# A nanobody against a Chloroflexota thioesterase domain

The target is a thioesterase domain-containing protein from a Chloroflexota bacterium, and the sequence shown may be just one domain of it. The binding site spans several strands, their neighboring loops and a little helix.

Target sequence: MVKENIDSKLLDLIAPESIAYWSLLGIEVESAVQDDIKLGLSMRPELGTRLPEIIHGGAIGSLIDAAAGAMTSTLRQEDDETWVGQATIDMNITFLGPAKGHIIAKPTLLRQSRAFSFVQVDVSNEDNKLVAVGRVTYSIIRAR

The binder is a 112-residue nanobody (VHH).

Starting sequence: EVQLVESGGGLVQAGGSLRLSCVASGIILGLHTMAWYRQPPGNERDWVATIGRVHINYADSVKGRFTVSRDNAKNTLYLQMNSLEPEDTATYYCWDARNQIWGQGTLVTVSS

The predicted pose of the binder on its target:
């Protein structure tokens, strides 16, 4: 059975076209449905290390932040008028192996409070092997 | 069930051209990030090209010589390979990023 893996309401909350930095890096939304958010990033020369086929750790870090931000943005309820924004508080990243070609980041919500979201991001290569893991804390910015 | 089937491989002389196809079933290929990888004999699998919803990217070694494209009506991904070199000899694989599924591969041999 063929299924569309993009829920338009979730994609609207993520709003990838409004994020110029994602366009600069080439970040793609691969999936956006409940419990399955995935962002992708393909290698290109501007994302390289001194070893030109290897994706730079900074680009991987940017993908991790993007995935955590995407997960956080989908937590907003339609009627929550107090939610006005979000911001990264911290990221902890462990690089587990070299990344080549195309990588996929899958965020998992660990916990949400009124003020924060805590997200783990697993970054895998084309063989579904981990190349990095991130823990990211987002602030949920609220009006009075 | 998602399946990817590559075809179009074969023996070609250096400087020649070849077009590979990857027919998908169980997905709407045009909605997925798709990629080509290749595995030279006795070596690890190397990334060749990716075509996403927005972006198309190529490995430096094939840029300007290879073109990835797709035909959504036929649910088919293509790799046009021009100016082939013996170093392009490999089994070529189609890959679906969303489901992380591989095809079985098609062998390309470039003779000098």
């Amino acid at each position: 059975m063929v299924k569309e893996n993009i829920d338009s309401k979730l994609l609207d909350l993520i709003a990838p076209e409004s994020i110029a930095y994602w366009s600069l890096l080439g970040i793609e939304v691969e999936s956006a449905v409940q419990d399955d958010i995935k962002l992708g990033l393909s290698m290109r020369p501007e994302l390289g290390t001194r070893l030109p086929e290897i994706i730079h750790g900074g680009a991987i870090g940017s993908l991790i932040d993007a995935a955590a931000g995407a997960m956080t943005s989908t937590l907003r309820q339609e009627d929550d008028e107090t939610w006005v924004g979000q911001a990264t508080i911290d990221m902890n990243i462990t690089f587990l192996g070299p990344a080549k070609g195309h990588i996929i980041a899958k965020p998992t919500l660990l916990r949400q409070s009124r003020a924060f979201s805590f997200v783990q991001v697993d970054v895998s290569n084309e063989d579904n092997k981990l190349v990095a893991v991130g823990r990211v804390t987002y602030s949920i910015i609220r009006a009075r | 069930e998602v399946q990817l089937v590559e075809s179009g491989g074969g023996l070609v002389q250096a400087g020649g051209s070849l077009r590979l196809s990857c027919v998908a079933s169980g997905i709407i290929l045009g909605l997925h990030t798709m990629a080509w990888y290749r595995q030279p004999p006795g070596n690890e699998r190397d990334w060749v090209a990716t075509i996403g919803r927005v972006h198309i990217n190529y490995a430096d070694s094939v840029k300007g010589r290879f073109t990835v494209s797709r035909d959504n009506a036929k649910n088919t991904l293509y790799l046009q390979m021009n100016s082939l070199e013996p170093e392009d000899t490999a089994t070529y694989y189609c890959w679906d990023a969303r489901n992380q599924i591989w095809g079985q591969g098609t062998l390309v041999t470039v003779s000098s």

Residues are numbered sequentially along each chain, without an antibody numbering scheme. All structures and binding effects here are computed rather than measured, so they may be mistaken.

At the start, the binder's CDR2 loop lies against target E28 and S42, CDR1 reaches target V2 and E30, and CDR3 meets target K38, H102, I104, E126 and N128. Each step makes substitutions in the binder and is compared with the working design, the best one so far.

## The loops around target E28 and E30

Q: What happens with R53->D and V54->T in CDR2, together with A97->R in CDR3?

A: The result is a large predicted loss. Binder R53 and V54 originally hydrogen-bond to target E28 through their backbones, while A97 only grazes target E30, H102 and I104. The variant cannot be placed reliably. Aspartate may be repelled by the acidic E28, or arginine may not fit where alanine sits, but the causes cannot be separated.

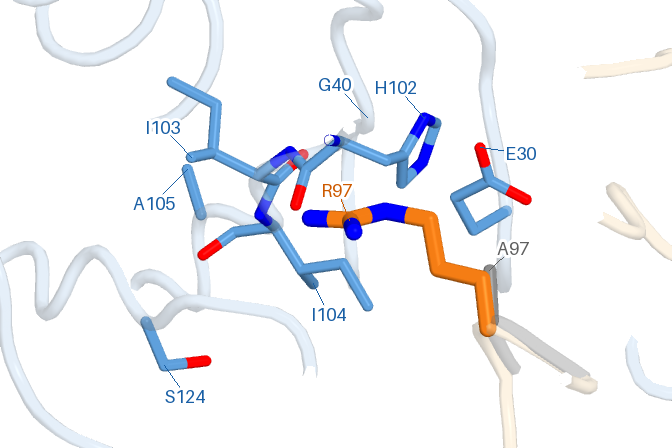
A97->R is overlaid on the earlier pose near target E30, H102 and I104, with the old side chain gray, the new one orange and target residues blue. These views use one predicted model apiece and draw its polar contacts as dashes; some don't hold up in repeat predictions, and the text doesn't count them.

Q: What does R53->N do on its own?

A: It is predicted to be tolerated, with essentially no change. Asparagine keeps the backbone hydrogen bond to target E28, suggesting that arginine's charge is dispensable. Binder Y37 and H55 gain hydrogen bonds to target E126 and the S23 backbone, respectively, while H55 stops packing against E28. The working design keeps R53.

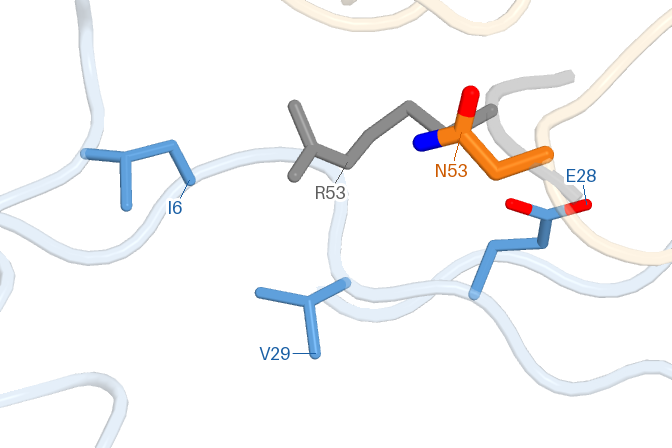
R53->N is shown beside target I6, E28 and V29.

Q: How does T33->Q in CDR1 fare?

A: It comes out far behind in the prediction. Binder T33 rests against target E30 and hydrogen-bonds to it, whereas the glutamine variant has no dependable binding pose. Glutamine can also donate hydrogen bonds, but it may be too long for this spot.

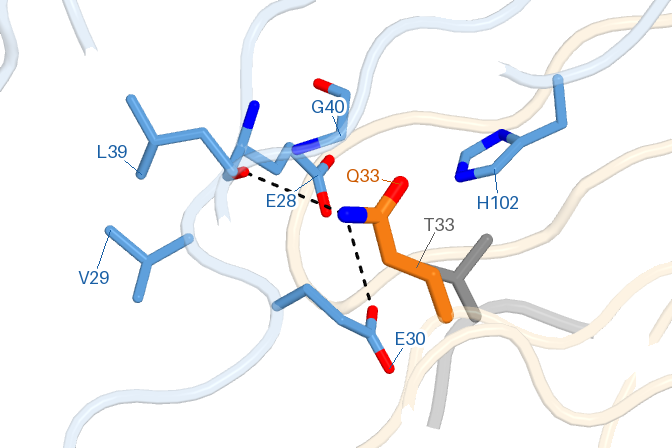
T33->Q is shown near target E28, E30 and H102.

Q: What if CDR2 takes G52->N, R53->K and H55->N at once?

A: Predicted affinity is much lower. Binder G52 sits just within reach of target E28, R53 and H55 bond to E28 through their backbones, and H55 also lies against target G26 and E28. No convincing complex emerges afterward. Crowding at position 52 is plausible, though no single substitution can be blamed.

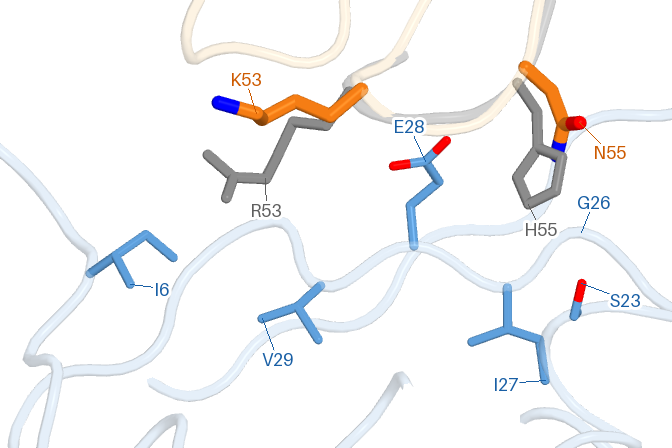
R53->K and H55->N are overlaid on the earlier pose near target S23, G26 and E28.

Q: What is the effect of L31->G in CDR1?

A: It is expected to hurt. Binder L31 only brushes target E4, yet the variant's placement becomes uncertain. So faint a contact does not explain the loss, and leucine may instead help shape its own loop.

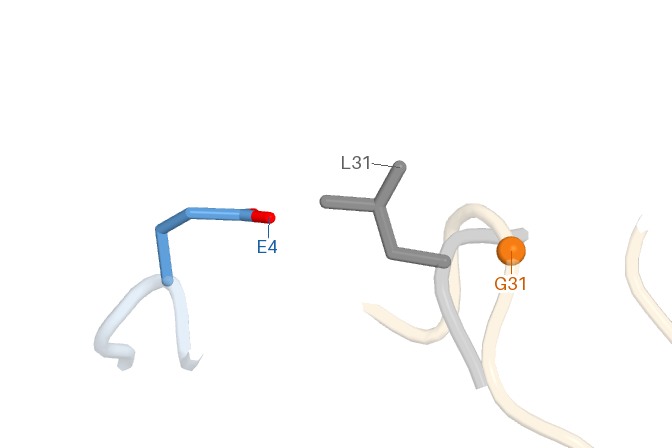
L31->G is overlaid on the earlier pose beside target E4.

## CDR3 and the patch around target I104

Q: What follows from W95->L in CDR3?

A: This is predicted to be very damaging. Binder W95 covers target H102, I104 and E126 and hydrogen-bonds to the E126 backbone. With leucine, no trustworthy pose is found. Leucine lacks both the broad ring and its NH donor, so hydrophobicity alone seems insufficient.

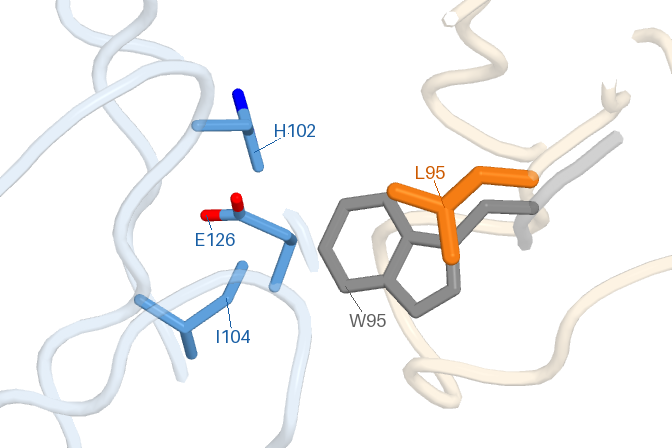
W95->L is shown with target H102, I104 and E126.

Q: And Q100->F, further along the same loop?

A: It brings a predicted gain. Binder Q100 touches target I104 and N128 and hydrogen-bonds to N128. Phenylalanine gives up that bond, keeps both neighbors and also reaches target S124. Covering the nonpolar I104 with a ring probably outweighs an exposed hydrogen bond. F100 joins the working design.

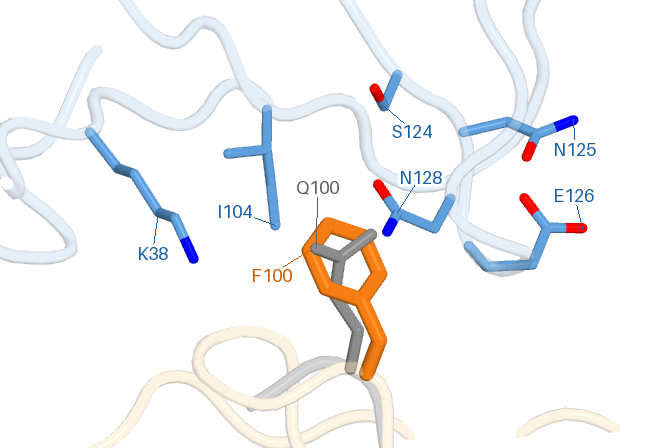
Q100->F is shown among target I104, S124 and N128.

## Contacts made by CDR1 and CDR2

Q: What does G52->A do in CDR2?

A: Predicted affinity is lower. Alanine presses against target E28, which glycine hardly reaches, but binder R53 loses contact with target I6. Even a methyl group may displace the loop, or the backbone may need glycine's flexibility.

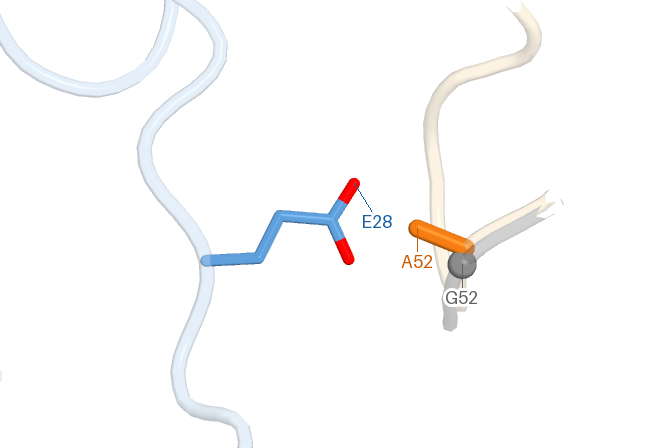
G52->A is shown next to target E28.

Q: How does the prediction respond to T33->G?

A: The variant comes out behind. Glycine bonds to target E30 through its backbone but loses threonine's side-chain bond and packing. New contacts from binder H32 to target N5 and binder W47 to target S42 do not compensate. Together with the glutamine result, this suggests that position 33 suits a short polar side chain.

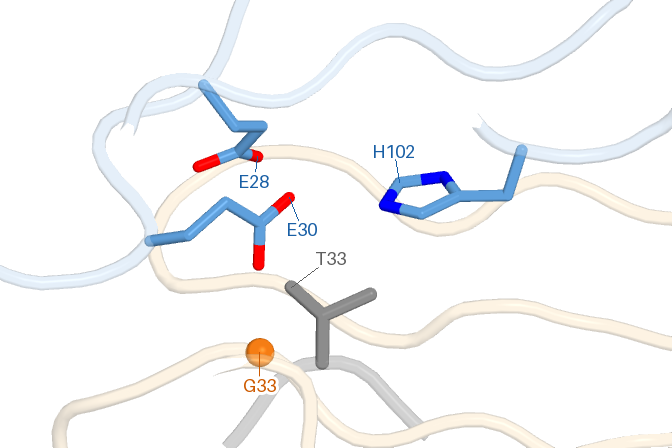
T33->G is shown near target E28, E30 and H102.

Q: What about its CDR1 neighbor, with H32->K?

A: This is expected to hurt badly. Binder H32 hydrogen-bonds to target E4, and the lysine variant settles into no reliable pose. Although lysine could pair with glutamate, histidine's compact ring may matter more than charge.

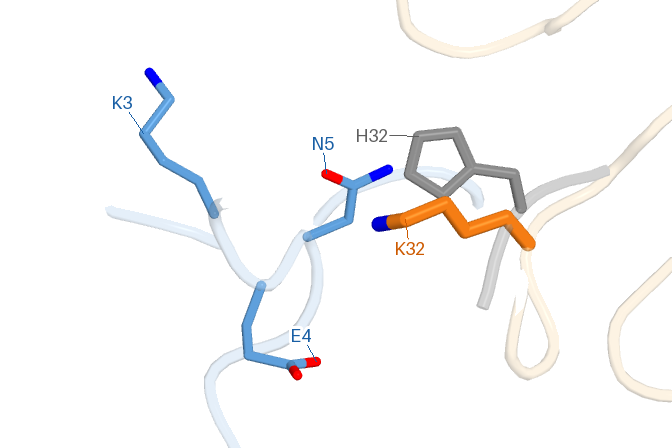
H32->K is shown beside target K3, E4 and N5.

Q: Where does N57->Y in CDR2 leave the design?

A: It gives a predicted loss. Binder N57 lies against target S42. Tyrosine keeps that contact and extends to target G26 and R44, while binder D60 meets target P45. The added contacts do not account for the result, and the working design keeps N57.

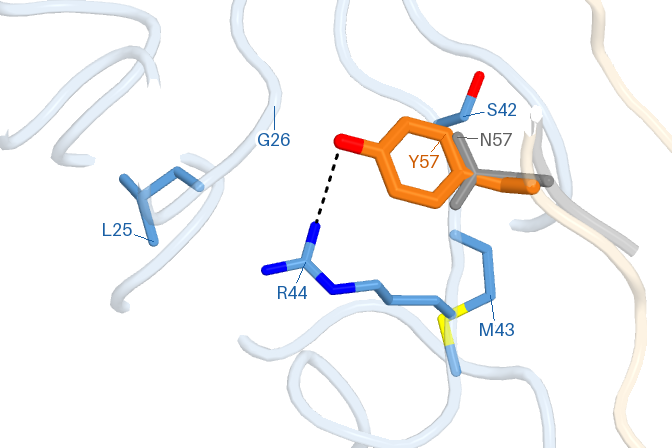
N57->Y is shown with target G26, S42 and R44.

## Across the three loops and the target's N-terminus

Q: What happens when I28->D, H55->Y and A97->P alter all three loops?

A: The combination falls far behind in the prediction. Beforehand, binder I28 touches target E4, H55 sits against target G26 and E28, and A97 skims target E30, H102 and I104. Afterward, the pose is unresolved. Aspartate near E4, a bulkier ring or a stiffened CDR3 could each be responsible.

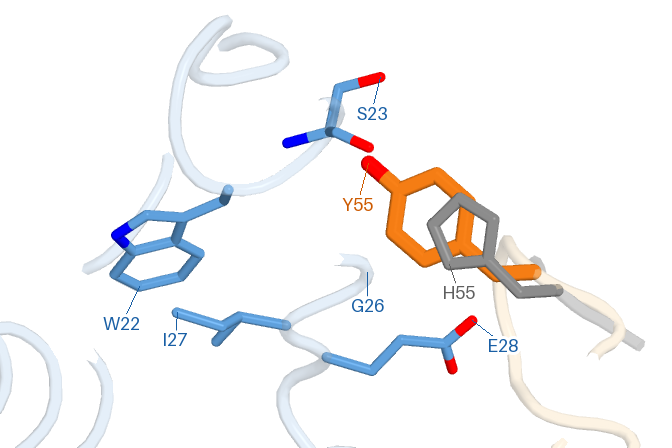
H55->Y is shown near target S23, G26 and E28.

Q: What comes of R98->S in CDR3?

A: It is predicted to be advantageous. In the working design, binder R98 leans on target S31 and bonds through its backbone to target K38. Serine keeps the K38 bond and hydrogen-bonds to target N5 and the E30 backbone. Binder L31 and H32 also engage N5, and binder W47 meets target S42. A smaller residue may let the loops sit closer. S98 is carried forward.

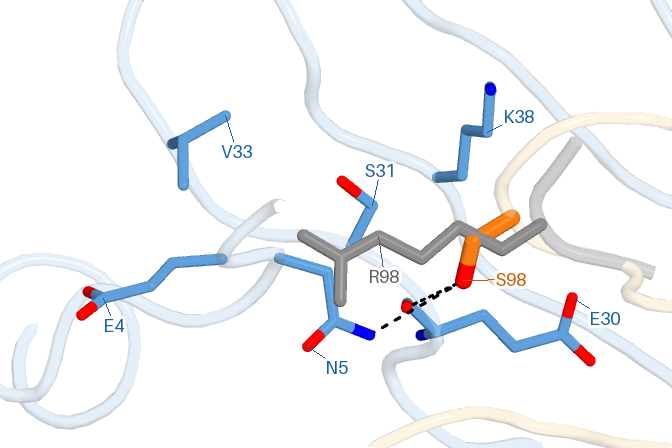
R98->S is shown among target N5, E30, S31 and K38.

Q: What does G26->V do at the start of CDR1?

A: Predicted affinity drops sharply. Binder G26 makes a backbone-to-backbone hydrogen bond with target K3, which valine trades for contact with target M1. Target V2 shifts from binder I28 to binder I27. Branched valine may disfavor the backbone shape that glycine allows.

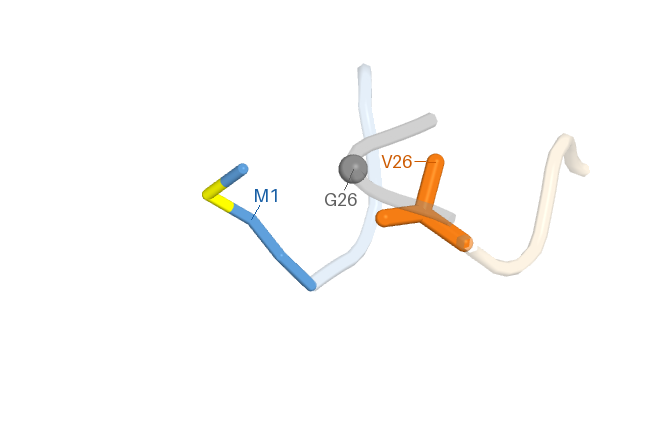
G26->V is shown beside target M1.

Q: How do H32->Y, H55->N and F100->T perform together?

A: They are expected to hurt. Binder Y32 keeps histidine's contact with target N5, and N55 adds a side-chain hydrogen bond to target E28. Binder T100 bonds to target N128 but leaves target I104 and E126, and binder L31 loses its bond to N5. Uncovering I104 would fit the earlier predicted gain from phenylalanine, but this step does not isolate it.

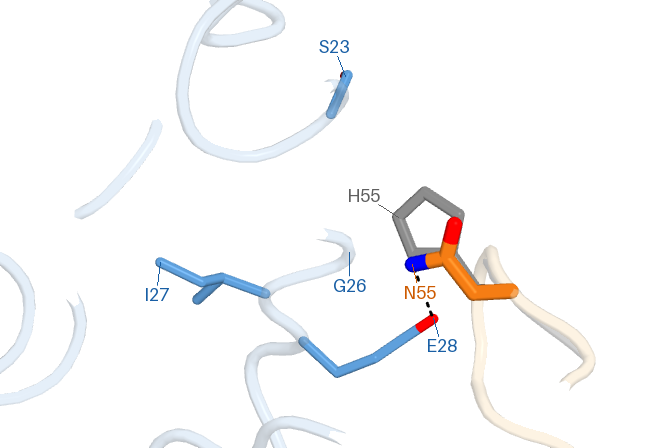
H55->N is shown near target S23, G26 and E28.

Q: What is the outcome of T33->S, V54->H and S98->P?

A: The trio comes out ahead in the prediction. Binder S33 hydrogen-bonds to target E30, where threonine by now only packs. Binder H54 preserves valine's backbone bond and packing with target E28. Binder P98 exchanges serine's bonds to target N5 and E30 for packing against E30, and retains the link to target K38.

Elsewhere, binder H32 gains a bond to N5 and F100 regains target S124, while binder L31, W47 and N57 lose contacts with target N5, S42 and R44, respectively. No substitution earns the credit alone, and all three enter the working design.

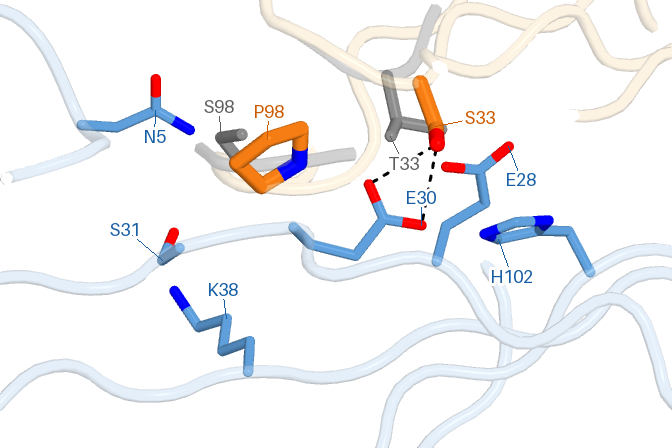
S98->P and T33->S are shown with target N5, E30 and K38.

## The whole interface

The best design overall carries T33->S, V54->H, R98->P (by way of serine) and Q100->F. It is far ahead of the start in the prediction, with a confidently modelled interface.

Final sequence: EVQLVESGGGLVQAGGSLRLSCVASGIILGLHSMAWYRQPPGNERDWVATIGRHHINYADSVKGRFTVSRDNAKNTLYLQMNSLEPEDTATYYCWDAPNFIWGQGTLVTVSS

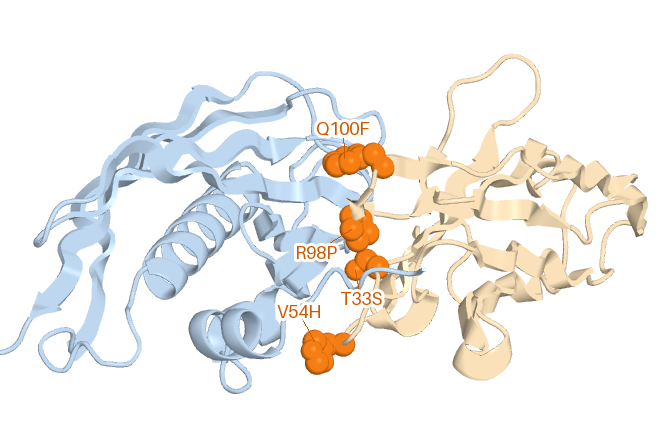
The final complex shows the target in pale blue, the binder in pale orange and the side chains that differ from the start as orange spheres.

Q: What does this target want from a binder?

A: The predictions favor aromatic cover for the patch around target H102, I104 and E126, with tryptophan at binder position 95 and phenylalanine at 100. They favor a short hydroxyl side chain at binder 33 for target E30, and a compact serine or proline at 98 that keeps the backbone bond to target K38.

Binder positions 53 to 55 hold target E28 largely through backbone bonds, and 53 accepts arginine or asparagine. Framework residues complete the modelled interface, with binder Y37 and W102 against target E126, binder W47 against target M43 and G101, and binder R45 in a salt bridge with target D127.

The predictions also favor keeping binder G26, L31, H32, G52 and N57. They disfavor adding side chains at those glycines, lysine at 32, glutamine or glycine at 33, tyrosine at 57 and leucine at 95, even where a substitution creates new contacts.